The target is a tail fiber protein, with this sequence: MASILAPGNTAATSTDVVLAAGETATLGVYSAADGQLAGTMRFLVLMATPGADNVVADLTNHNRAVTVAGPGTFRVKRLASDGTAFGVFSEV

The starting binder is an antibody Fv, with its heavy and light chains each numbered sequentially: VH: EVQLVQSGAEVKKPGSSVKVSCKASGYTFTNYKMHWVRQAPGQGLEWIGEIIPTSGRTKYNQKFKDRATLTVDKSTSTAYMELSSLRSEDTAVYYCARFGRRSGIYGFDVWGQGTLVTVSS VL: DIQMTQSPSSVSASVGDRVTITCKASQSIDFFYAWYQQKPGKSPKLLIYKANNLHSGVPSRFSDSGSGTDFTLTISSLQPEDFATYFCQQLFNKPYTFGGGTKVEIK

Here is the predicted structure of the unmutated complex.
Amino acid sequence: MASILAPGNTAATSTDVVLAAGETATLGVYSAADGQLAGTMRFLVLMATPGADNVVADLTNHNRAVTVAGPGTFRVKRLASDGTAFGVFSEV
Amino acid sequence: EVQLVQSGAEVKKPGSSVKVSCKASGYTFTNYKMHWVRQAPGQGLEWIGEIIPTSGRTKYNQKFKDRATLTVDKSTSTAYMELSSLRSEDTAVYYCARFGRRSGIYGFDVWGQGTLVTVSS
Amino acid sequence: DIQMTQSPSSVSASVGDRVTITCKASQSIDFFYAWYQQKPGKSPKLLIYKANNLHSGVPSRFSDSGSGTDFTLTISSLQPEDFATYFCQQLFNKPYTFGGGTKVEIK
Repeated sequence: MASILAPGNTAATSTDVVLAAGETATLGVYSAADGQLAGTMRFLVLMATPGADNVVADLTNHNRAVTVAGPGTFRVKRLASDGTAFGVFSEV
Repeated sequence: EVQLVQSGAEVKKPGSSVKVSCKASGYTFTNYKMHWVRQAPGQGLEWIGEIIPTSGRTKYNQKFKDRATLTVDKSTSTAYMELSSLRSEDTAVYYCARFGRRSGIYGFDVWGQGTLVTVSS
Repeated sequence: DIQMTQSPSSVSASVGDRVTITCKASQSIDFFYAWYQQKPGKSPKLLIYKANNLHSGVPSRFSDSGSGTDFTLTISSLQPEDFATYFCQQLFNKPYTFGGGTKVEIK
């Protein structure tokens, strides 16, 4: 796996995950703390298109990971929260 | 039955190259990354790199980036690891290992039997 | 690179004993790690991945605990077939590094 967004609780966007045709990636949230989930977390999984990013999934305390398929460029936007610091991982 | 079957042991001189094969069977080869790991005699395990069979995209441990080359042949479901400029400290058992993510298994869930590479003058 | 420090390097125990093996990561790796068993002359076998997910066919006497930096593999009642070397591996960031191994010897 690779971290594409360091843990935090402020609004931020991950680095890009570029997938070729036939590739898949799991995008998910992780915490630097001892694995306890406190507070509300919400992350928007975005697929880049010309002129816009489109929401294709969200990551929440209930749904902590999603698989996306290429071809395409993906990024994850963390919304600000008042709880545990979370980052984003990718596994291509 | 899911299997990874590797090529046989090799004895090499310093400065030469070795190419180890890893033939996959019993699963869809292109759905899983292939990793390579080595184990020097009496030593621990060392990750060499990975390859995505569909795209041929690779990542290497920086220690090996100038000497290791990972490739695949999708038509034969075979992965290859080539190591050049061999030194005596490259004497090890070399393993291929599948990363089980497509099956929900976040670990190396299938390993080849290992290939002993001996580098001696 | 993330260093994985595994201890002890060896342990001698009797059948039925509780055996504990520890790994310490040089930085937080959350739950992104695995444990492997390796018998002499054999390739490693996956035991546990991503915090306490027992791989298929692994007996329930194997468990782990921890997250972040400190992880413990426990064999609750050692059996004769558990004679092996055990390795931890971090899967958080590349290169994927392994612990130095723990050899479990049965008295």

All structures and binding outcomes described here are computed predictions, not measurements.

## Trial 1: heavy R101G

Heavy Arg101, in CDR-H3, hydrogen bonds to target Thr24, Thr26 and the backbone of Glu91, and rests against Ala25 and Glu91. When R101G is modeled, the complex is destabilized, so the starting binder remains the parent sequence. The variant cannot be placed on the target with confidence, probably because glycine has no side chain to reach these strands and also loosens the loop.

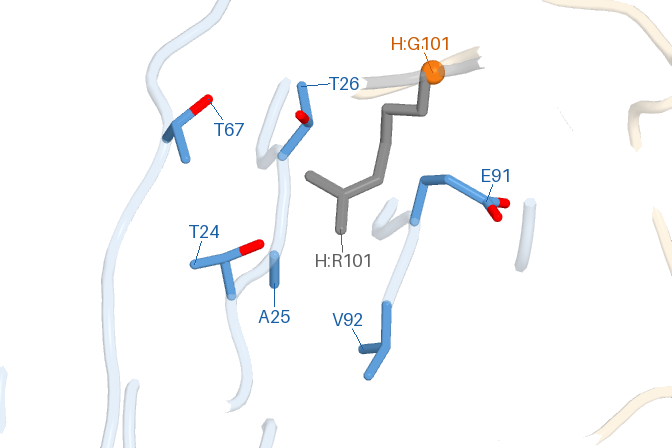
Heavy R101G overlaid on the parent pose, with the old residue gray, the new one orange, and target residues including Thr24, Thr26 and Glu91 blue. Here and below, any dashes link polar atoms that lie close in one sampled model; only those that persist from model to model count as bonds in the text.

## Trial 2: heavy K33R

Heavy Lys33, in CDR-H1, forms a salt bridge with target Glu91 and a hydrogen bond to the backbone of Val92. When K33R is introduced into the parent sequence, predicted binding is greatly weakened, and no reliable pose emerges. The charge is conserved, so the likely problem is fitting arginine's longer, broader side chain into the same space.

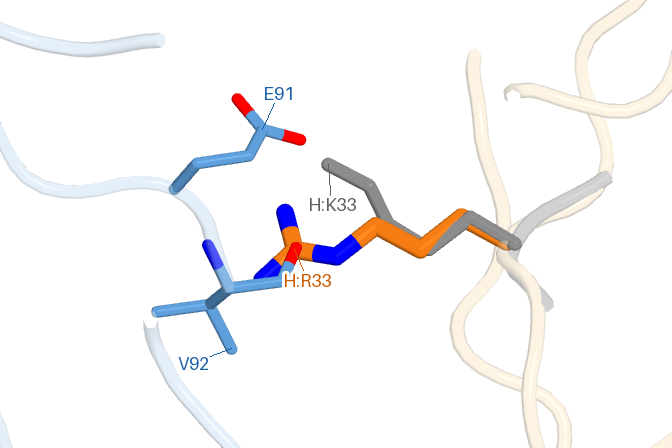
Heavy K33R overlaid on the parent pose, beside target Glu91 and Val92.

## Trial 3: light Y96F

Light Tyr96, in CDR-L3, hydrogen bonds to target Glu91 and the backbone of Met1. Predicted binding by the Y96F variant trails far behind that of the parent sequence, and its placement is uncertain. Phenylalanine lacks only the hydroxyl, which suggests that this group helps anchor the target.

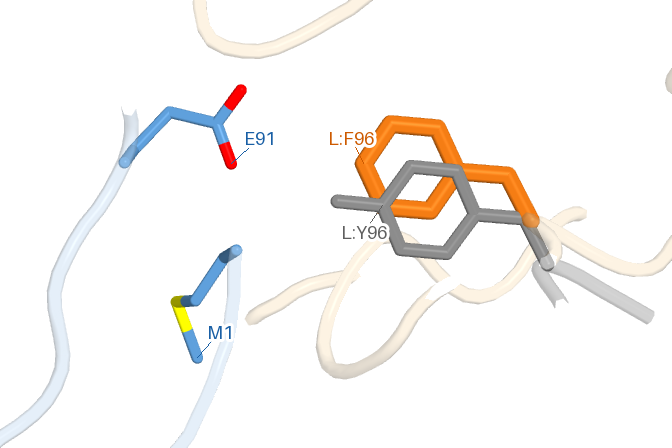
Light Y96F with target Met1 and Glu91.

## Trial 4: light F32L

Light Phe32, in CDR-L1, sits against target Met1, Tyr30 and Phe89. When introduced into this binder, F32L is predicted to impair binding severely. The variant has no well-defined pose. Leucine is also hydrophobic, but it probably cannot replace a broad, flat ring among a methionine and aromatic neighbors.

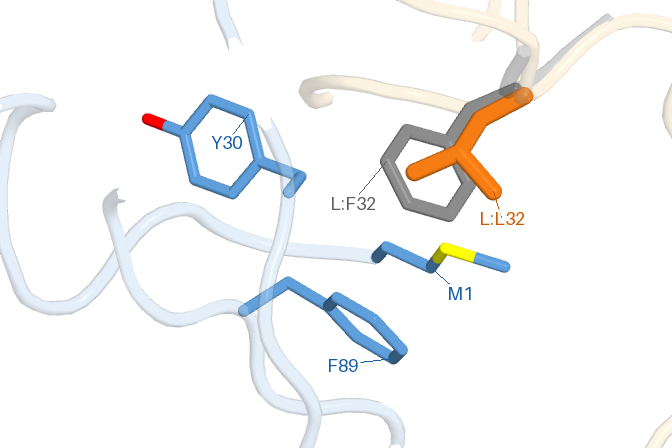
Light F32L overlaid on the parent pose, with target Met1, Tyr30 and Phe89.

## Trial 5: heavy T54I

Heavy Thr54, in CDR-H2, touches Gly22 in a target loop. When T54I is modeled, the complex is stabilized, and the variant becomes the parent sequence. Ile54 contacts both Gly22 and Glu23 of the target. Glycine leaves its backbone exposed, and a larger nonpolar side chain that keeps threonine's branching probably covers that surface better.

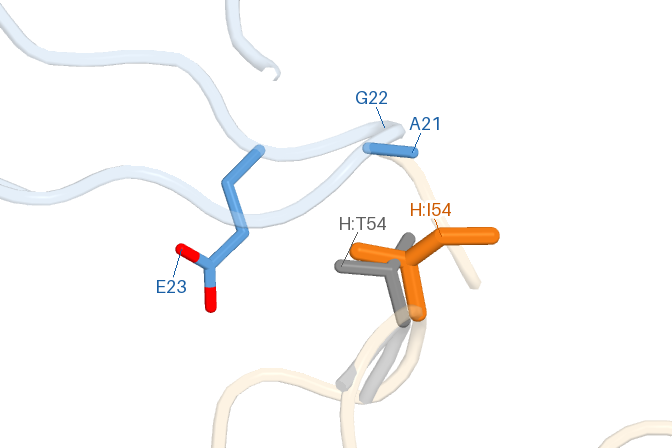
Heavy T54I with target Ala21, Gly22 and Glu23.

## Trial 6: heavy Y106P

Heavy Tyr106, in CDR-H3, contacts target Met1 and hydrogen bonds to Thr26. When Y106P is introduced into the parent sequence, predicted binding is weakened.

Pro106 touches target Met1 and Phe89, and the binder shifts. Heavy Ser55 gains contact with target Gly22, and heavy Arg57 settles against Glu23, but heavy Ile54 leaves Gly22, and heavy Lys33 and Ile52 no longer pack against target Val92. Trading a large aromatic ring for a small, rigid residue probably disturbs the fit well beyond this position.

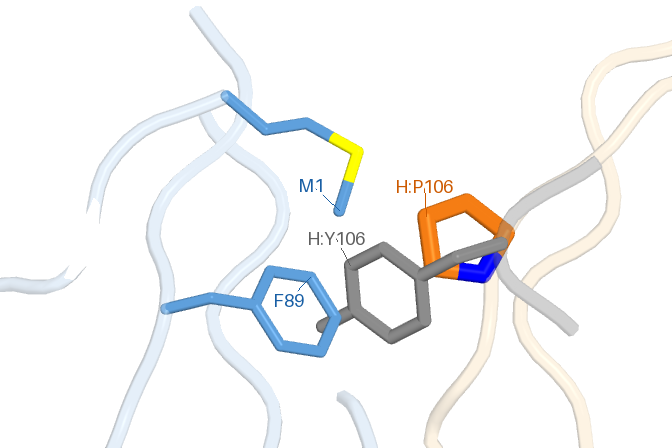
Heavy Y106P with target Met1 and Phe89, the parent overlaid on the variant's pose.

## Trial 7: heavy R101N

In the current parent sequence, heavy Arg101 hydrogen bonds to target Thr24 and Thr26 and lies against Glu91. Computed binding by the R101N variant falls far short of the parent's, with no dependable pose. Asparagine can form hydrogen bonds, but it is uncharged and probably too short to reach the same partners.

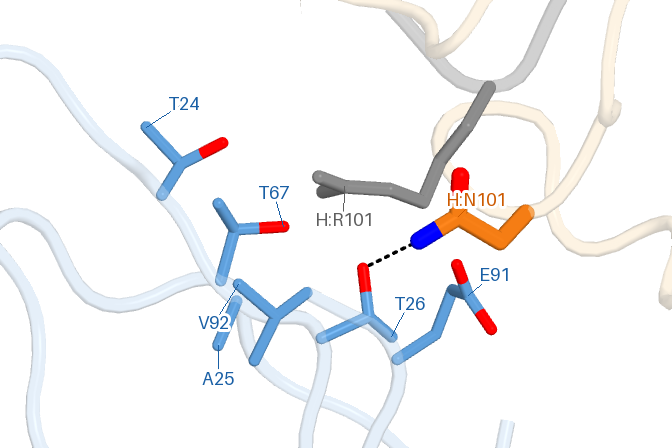
Heavy R101N with target residues including Thr24, Thr26 and Glu91.

## Trial 8: heavy I54N

Heavy Ile54 covers target Gly22 and Glu23. In this binder, I54N is predicted to impair binding sharply. The modeled complex is too uncertain to show new contacts. Asparagine is close to isoleucine in size, so the result suggests that nonpolar character and shape matter here.

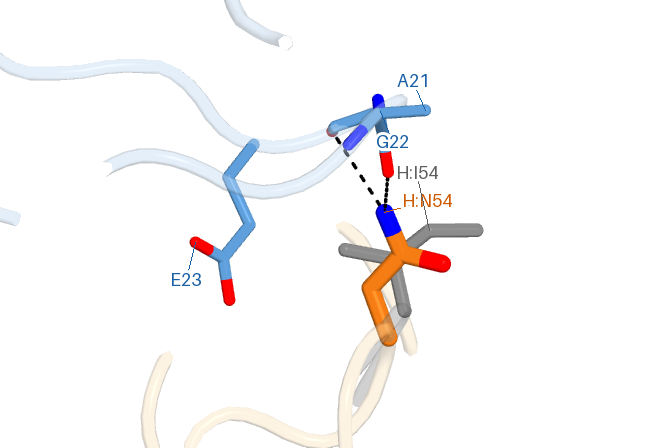
Heavy I54N beside target Ala21, Gly22 and Glu23.

## Trial 9: heavy I52W

Heavy Ile52, in CDR-H2, rests against target Val92. When I52W is modeled, the complex is destabilized. Trp52 still touches Val92 and also reaches target Glu23 and Thr24, so the contacts alone do not explain the loss. The bulky ring may fit awkwardly, a reminder that touching more of the target need not help.

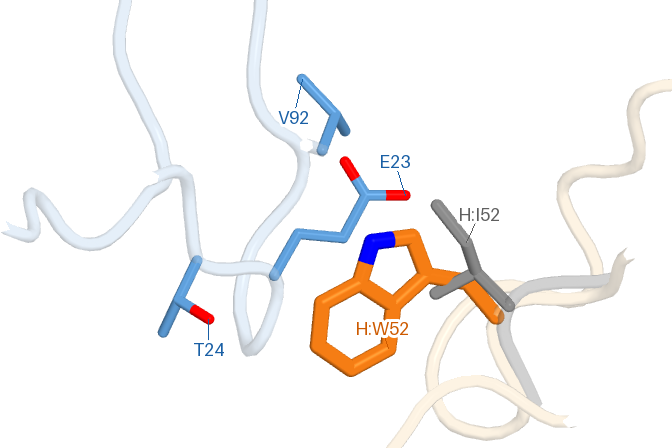
Heavy I52W with target Glu23, Thr24 and Val92.

## Trial 10: heavy I54R

The mutation I54R puts a positive charge where heavy Ile54 meets target Gly22 and Glu23. When it is introduced into the parent sequence, predicted binding is much weaker, and the binder finds no clear position. Arginine might seem a natural partner for Glu23, but heavy Arg57 already pairs with that residue. Compact nonpolar packing appears more useful here than another charge.

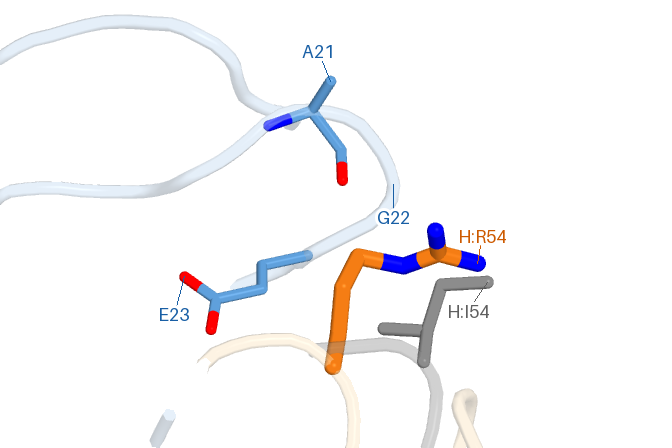
Heavy I54R near target Ala21, Gly22 and Glu23.

## Trial 11: light Y96F

Light Y96F is now made in the parent sequence carrying heavy Ile54, where light Tyr96 still hydrogen bonds to target Glu91 and the Met1 backbone. Predicted binding by the variant trails that of the parent sequence.

Phe96 loses these bonds and only grazes Met1. Heavy Ile52 gains contact with target Glu23, and light Asp30 with target Tyr30, but these apparently cannot make up for the missing hydroxyl.

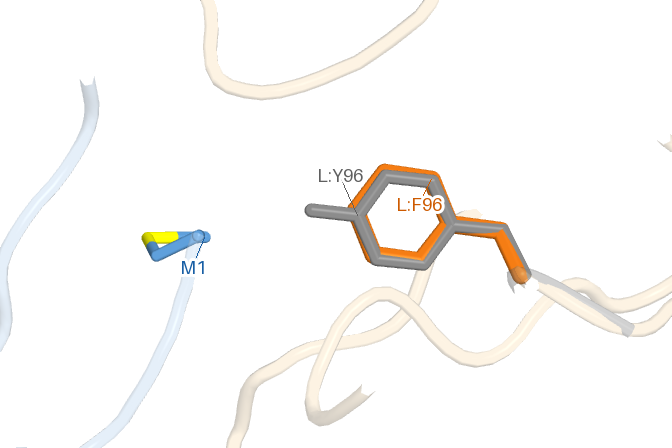
Light Y96F with target Met1, the parent overlaid on the variant's pose.

## Trial 12: light D30S

Light Asp30, in CDR-L1, hydrogen bonds to the backbone of Ser31 in a target loop. When introduced into this binder, D30S improves predicted binding, and it is carried forward alongside heavy T54I.

Ser30 keeps the backbone bond, while light Tyr96 loses its bond to target Glu91, so the contacts do not account for the gain. One possibility is that neutral serine does the same job at a lower cost in shedding water than charged aspartate.

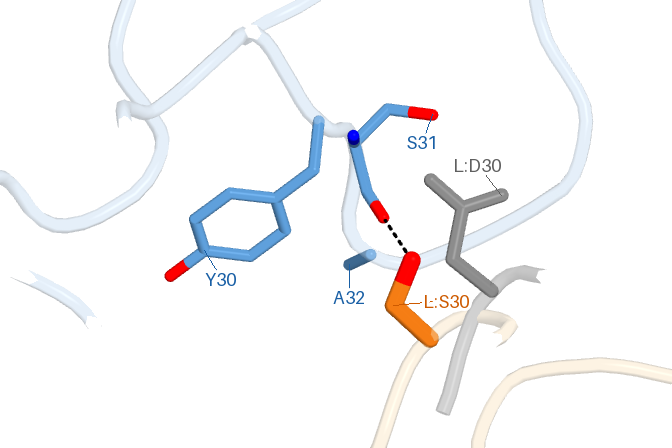
Light D30S with target Tyr30, Ser31 and Ala32.

## Trial 13: heavy R101T

Heavy Arg101 here hydrogen bonds to target Thr24, Thr26 and the Glu91 backbone, and leans on Ala25 and Glu91. When R101T is modeled, the complex is less stable. Thr101 retains only packing against Glu91, although light Phe31 gains contact with target Tyr30. Threonine's hydroxyl probably sits too near its own backbone to reach the strand bearing Thr24 and Thr26.

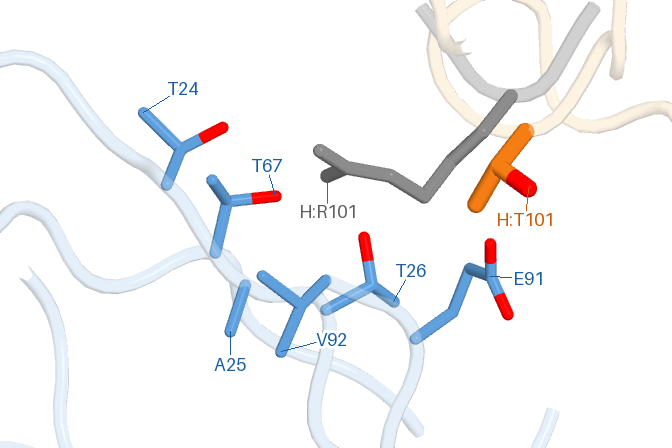
Heavy R101T with target residues including Thr24, Ala25, Thr26 and Glu91.

## Trial 14: heavy Y106W

In this parent sequence, heavy Tyr106 touches only Met1 of the target. When Y106W is introduced, predicted binding is improved, and the variant becomes the new parent sequence.

Trp106 lies against target Thr26, Phe89 and Glu91, while light Phe92 picks up contact with Met1. The larger indole ring probably helps by spanning strand surface that tyrosine leaves uncovered.

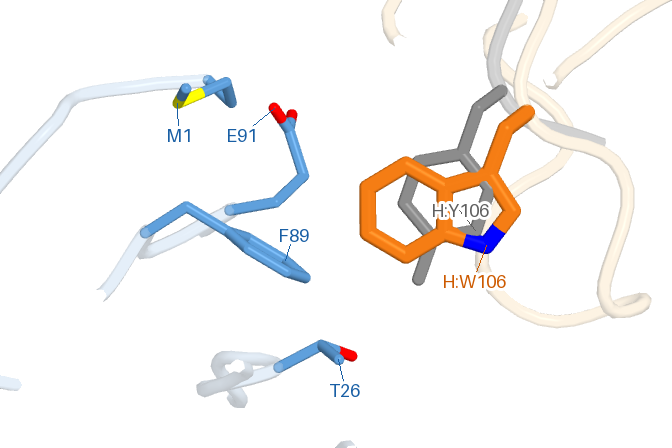
Heavy Y106W with target Met1, Thr26, Phe89 and Glu91.

## Trial 15: heavy R101L

With heavy Trp106 in place, heavy Arg101 still hydrogen bonds to target Thr24 and Thr26 and contacts Ala25 and Glu91. Computed binding by the R101L variant lags behind that of the parent sequence. Leu101 touches only Glu91. Leucine can imitate arginine's hydrocarbon stem, so the loss probably reflects the missing polar tip.

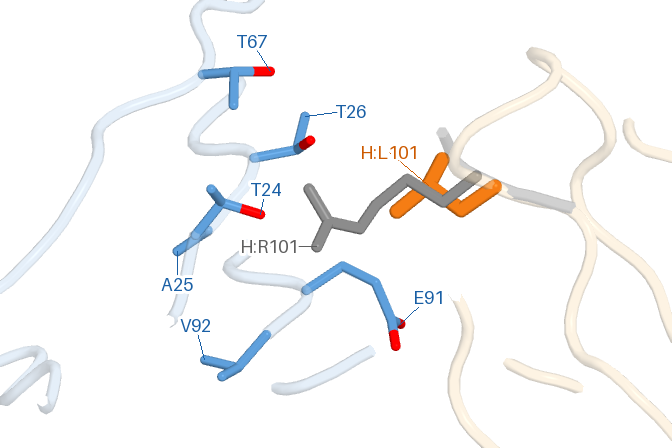
Heavy R101L near target residues including Thr24, Thr26 and Glu91.

## Trial 16: light S28I

Light Ser28, in CDR-L1, hydrogen bonds to the backbone of target Ala32. In this binder, S28I has essentially no effect on predicted binding, and the parent sequence keeps serine.

Ile28 rests against Ala32 without the hydrogen bond. Target Met1, meanwhile, gains contact with heavy Trp106 and loses it with light Phe92. These exchanges seem to cancel, suggesting a fairly tolerant position.

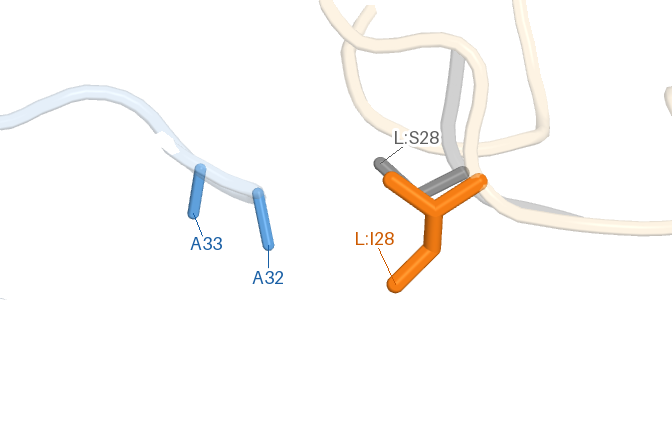
Light S28I with target Ala32 and Ala33.

## Trial 17: heavy R101S

The mutation R101S shortens the heavy chain arginine that reaches target Thr24, Ala25, Thr26 and Glu91. When it is modeled, the complex is destabilized. Ser101 makes only glancing contact with Glu91, and the backbone hydrogen bond between light Leu91 and target Met1 disappears. As with asparagine and threonine, polarity without length appears insufficient.

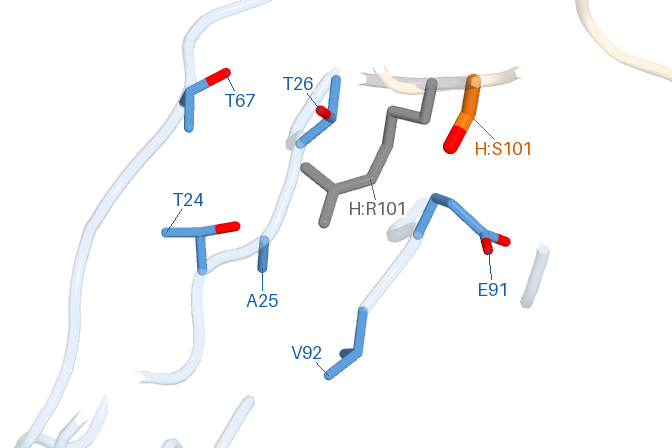
Heavy R101S beside target residues including Thr24, Thr26 and Glu91.

## Trial 18: heavy R57K

Heavy Arg57, in CDR-H2, forms a salt bridge with target Glu23 and hydrogen bonds to the backbone of Val18. When R57K is introduced into the parent sequence, predicted binding is essentially unchanged, and the mutation is not kept.

Lys57 loses the Val18 bond but keeps the salt bridge and lies against Glu23, while heavy Arg102 gains a hydrogen bond to target Thr24. The positive charge probably matters more than which residue supplies it.

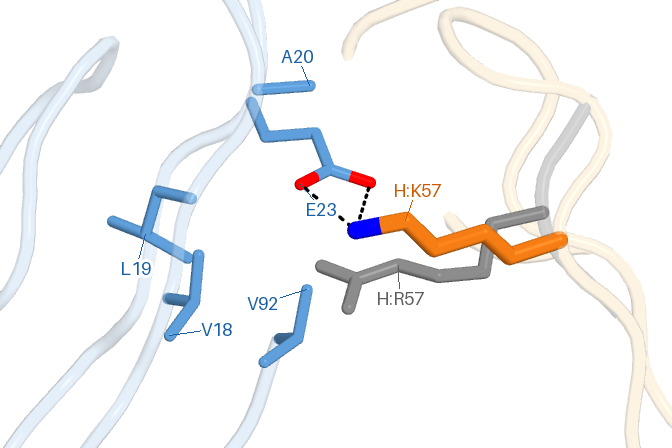
Heavy R57K with target residues including Val18 and Glu23.

## The final design and what the target favors

The best design overall carries heavy T54I, heavy Y106W and light D30S, and is predicted to bind far better than the starting binder.

Its sequence is: VH: EVQLVQSGAEVKKPGSSVKVSCKASGYTFTNYKMHWVRQAPGQGLEWIGEIIPISGRTKYNQKFKDRATLTVDKSTSTAYMELSSLRSEDTAVYYCARFGRRSGIWGFDVWGQGTLVTVSS VL: DIQMTQSPSSVSASVGDRVTITCKASQSISFFYAWYQQKPGKSPKLLIYKANNLHSGVPSRFSDSGSGTDFTLTISSLQPEDFATYFCQQLFNKPYTFGGGTKVEIK

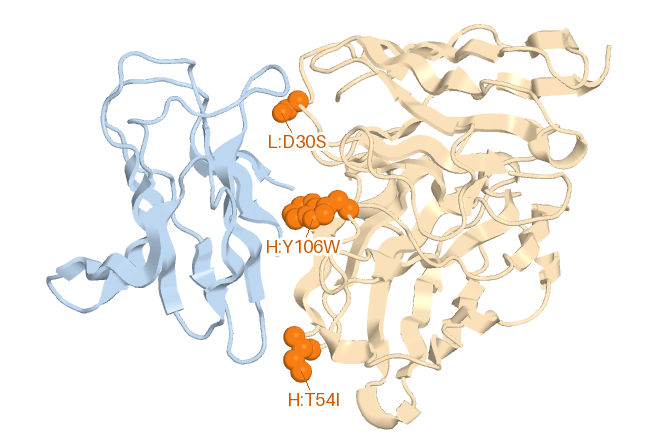
The whole final complex, with the target pale blue, the binder pale orange, and side chains that differ from the start as orange spheres.

The predictions favor a binder with well-placed polar groups around target Glu91, Thr24 and Thr26. Lysine at heavy 33 pairs with Glu91, and arginine at heavy 101 reaches the threonines, outperforming every replacement tried. Tyrosine at light 96 supplies a hydroxyl for the backbone of target Met1.

Broad aromatic side chains are favored around target Met1, Tyr30 and Phe89, notably phenylalanine at light 32 and, toward Thr26, tryptophan at heavy 106. The target loop at Gly22 and Glu23 suits a branched nonpolar residue at heavy 54, with either arginine or lysine at heavy 57. Near target Ser31 and Ala32, serine is preferred to aspartate at light 30, while light 28 accepts serine or isoleucine.

The predictions argue against shortening heavy Arg101, putting asparagine or arginine at heavy 54, enlarging heavy Ile52 to tryptophan, or placing proline at heavy 106. They also warn against assuming that a conservative mutation is safe: heavy K33R, light F32L and light Y96F each keep much of the original chemistry, yet all weaken predicted binding.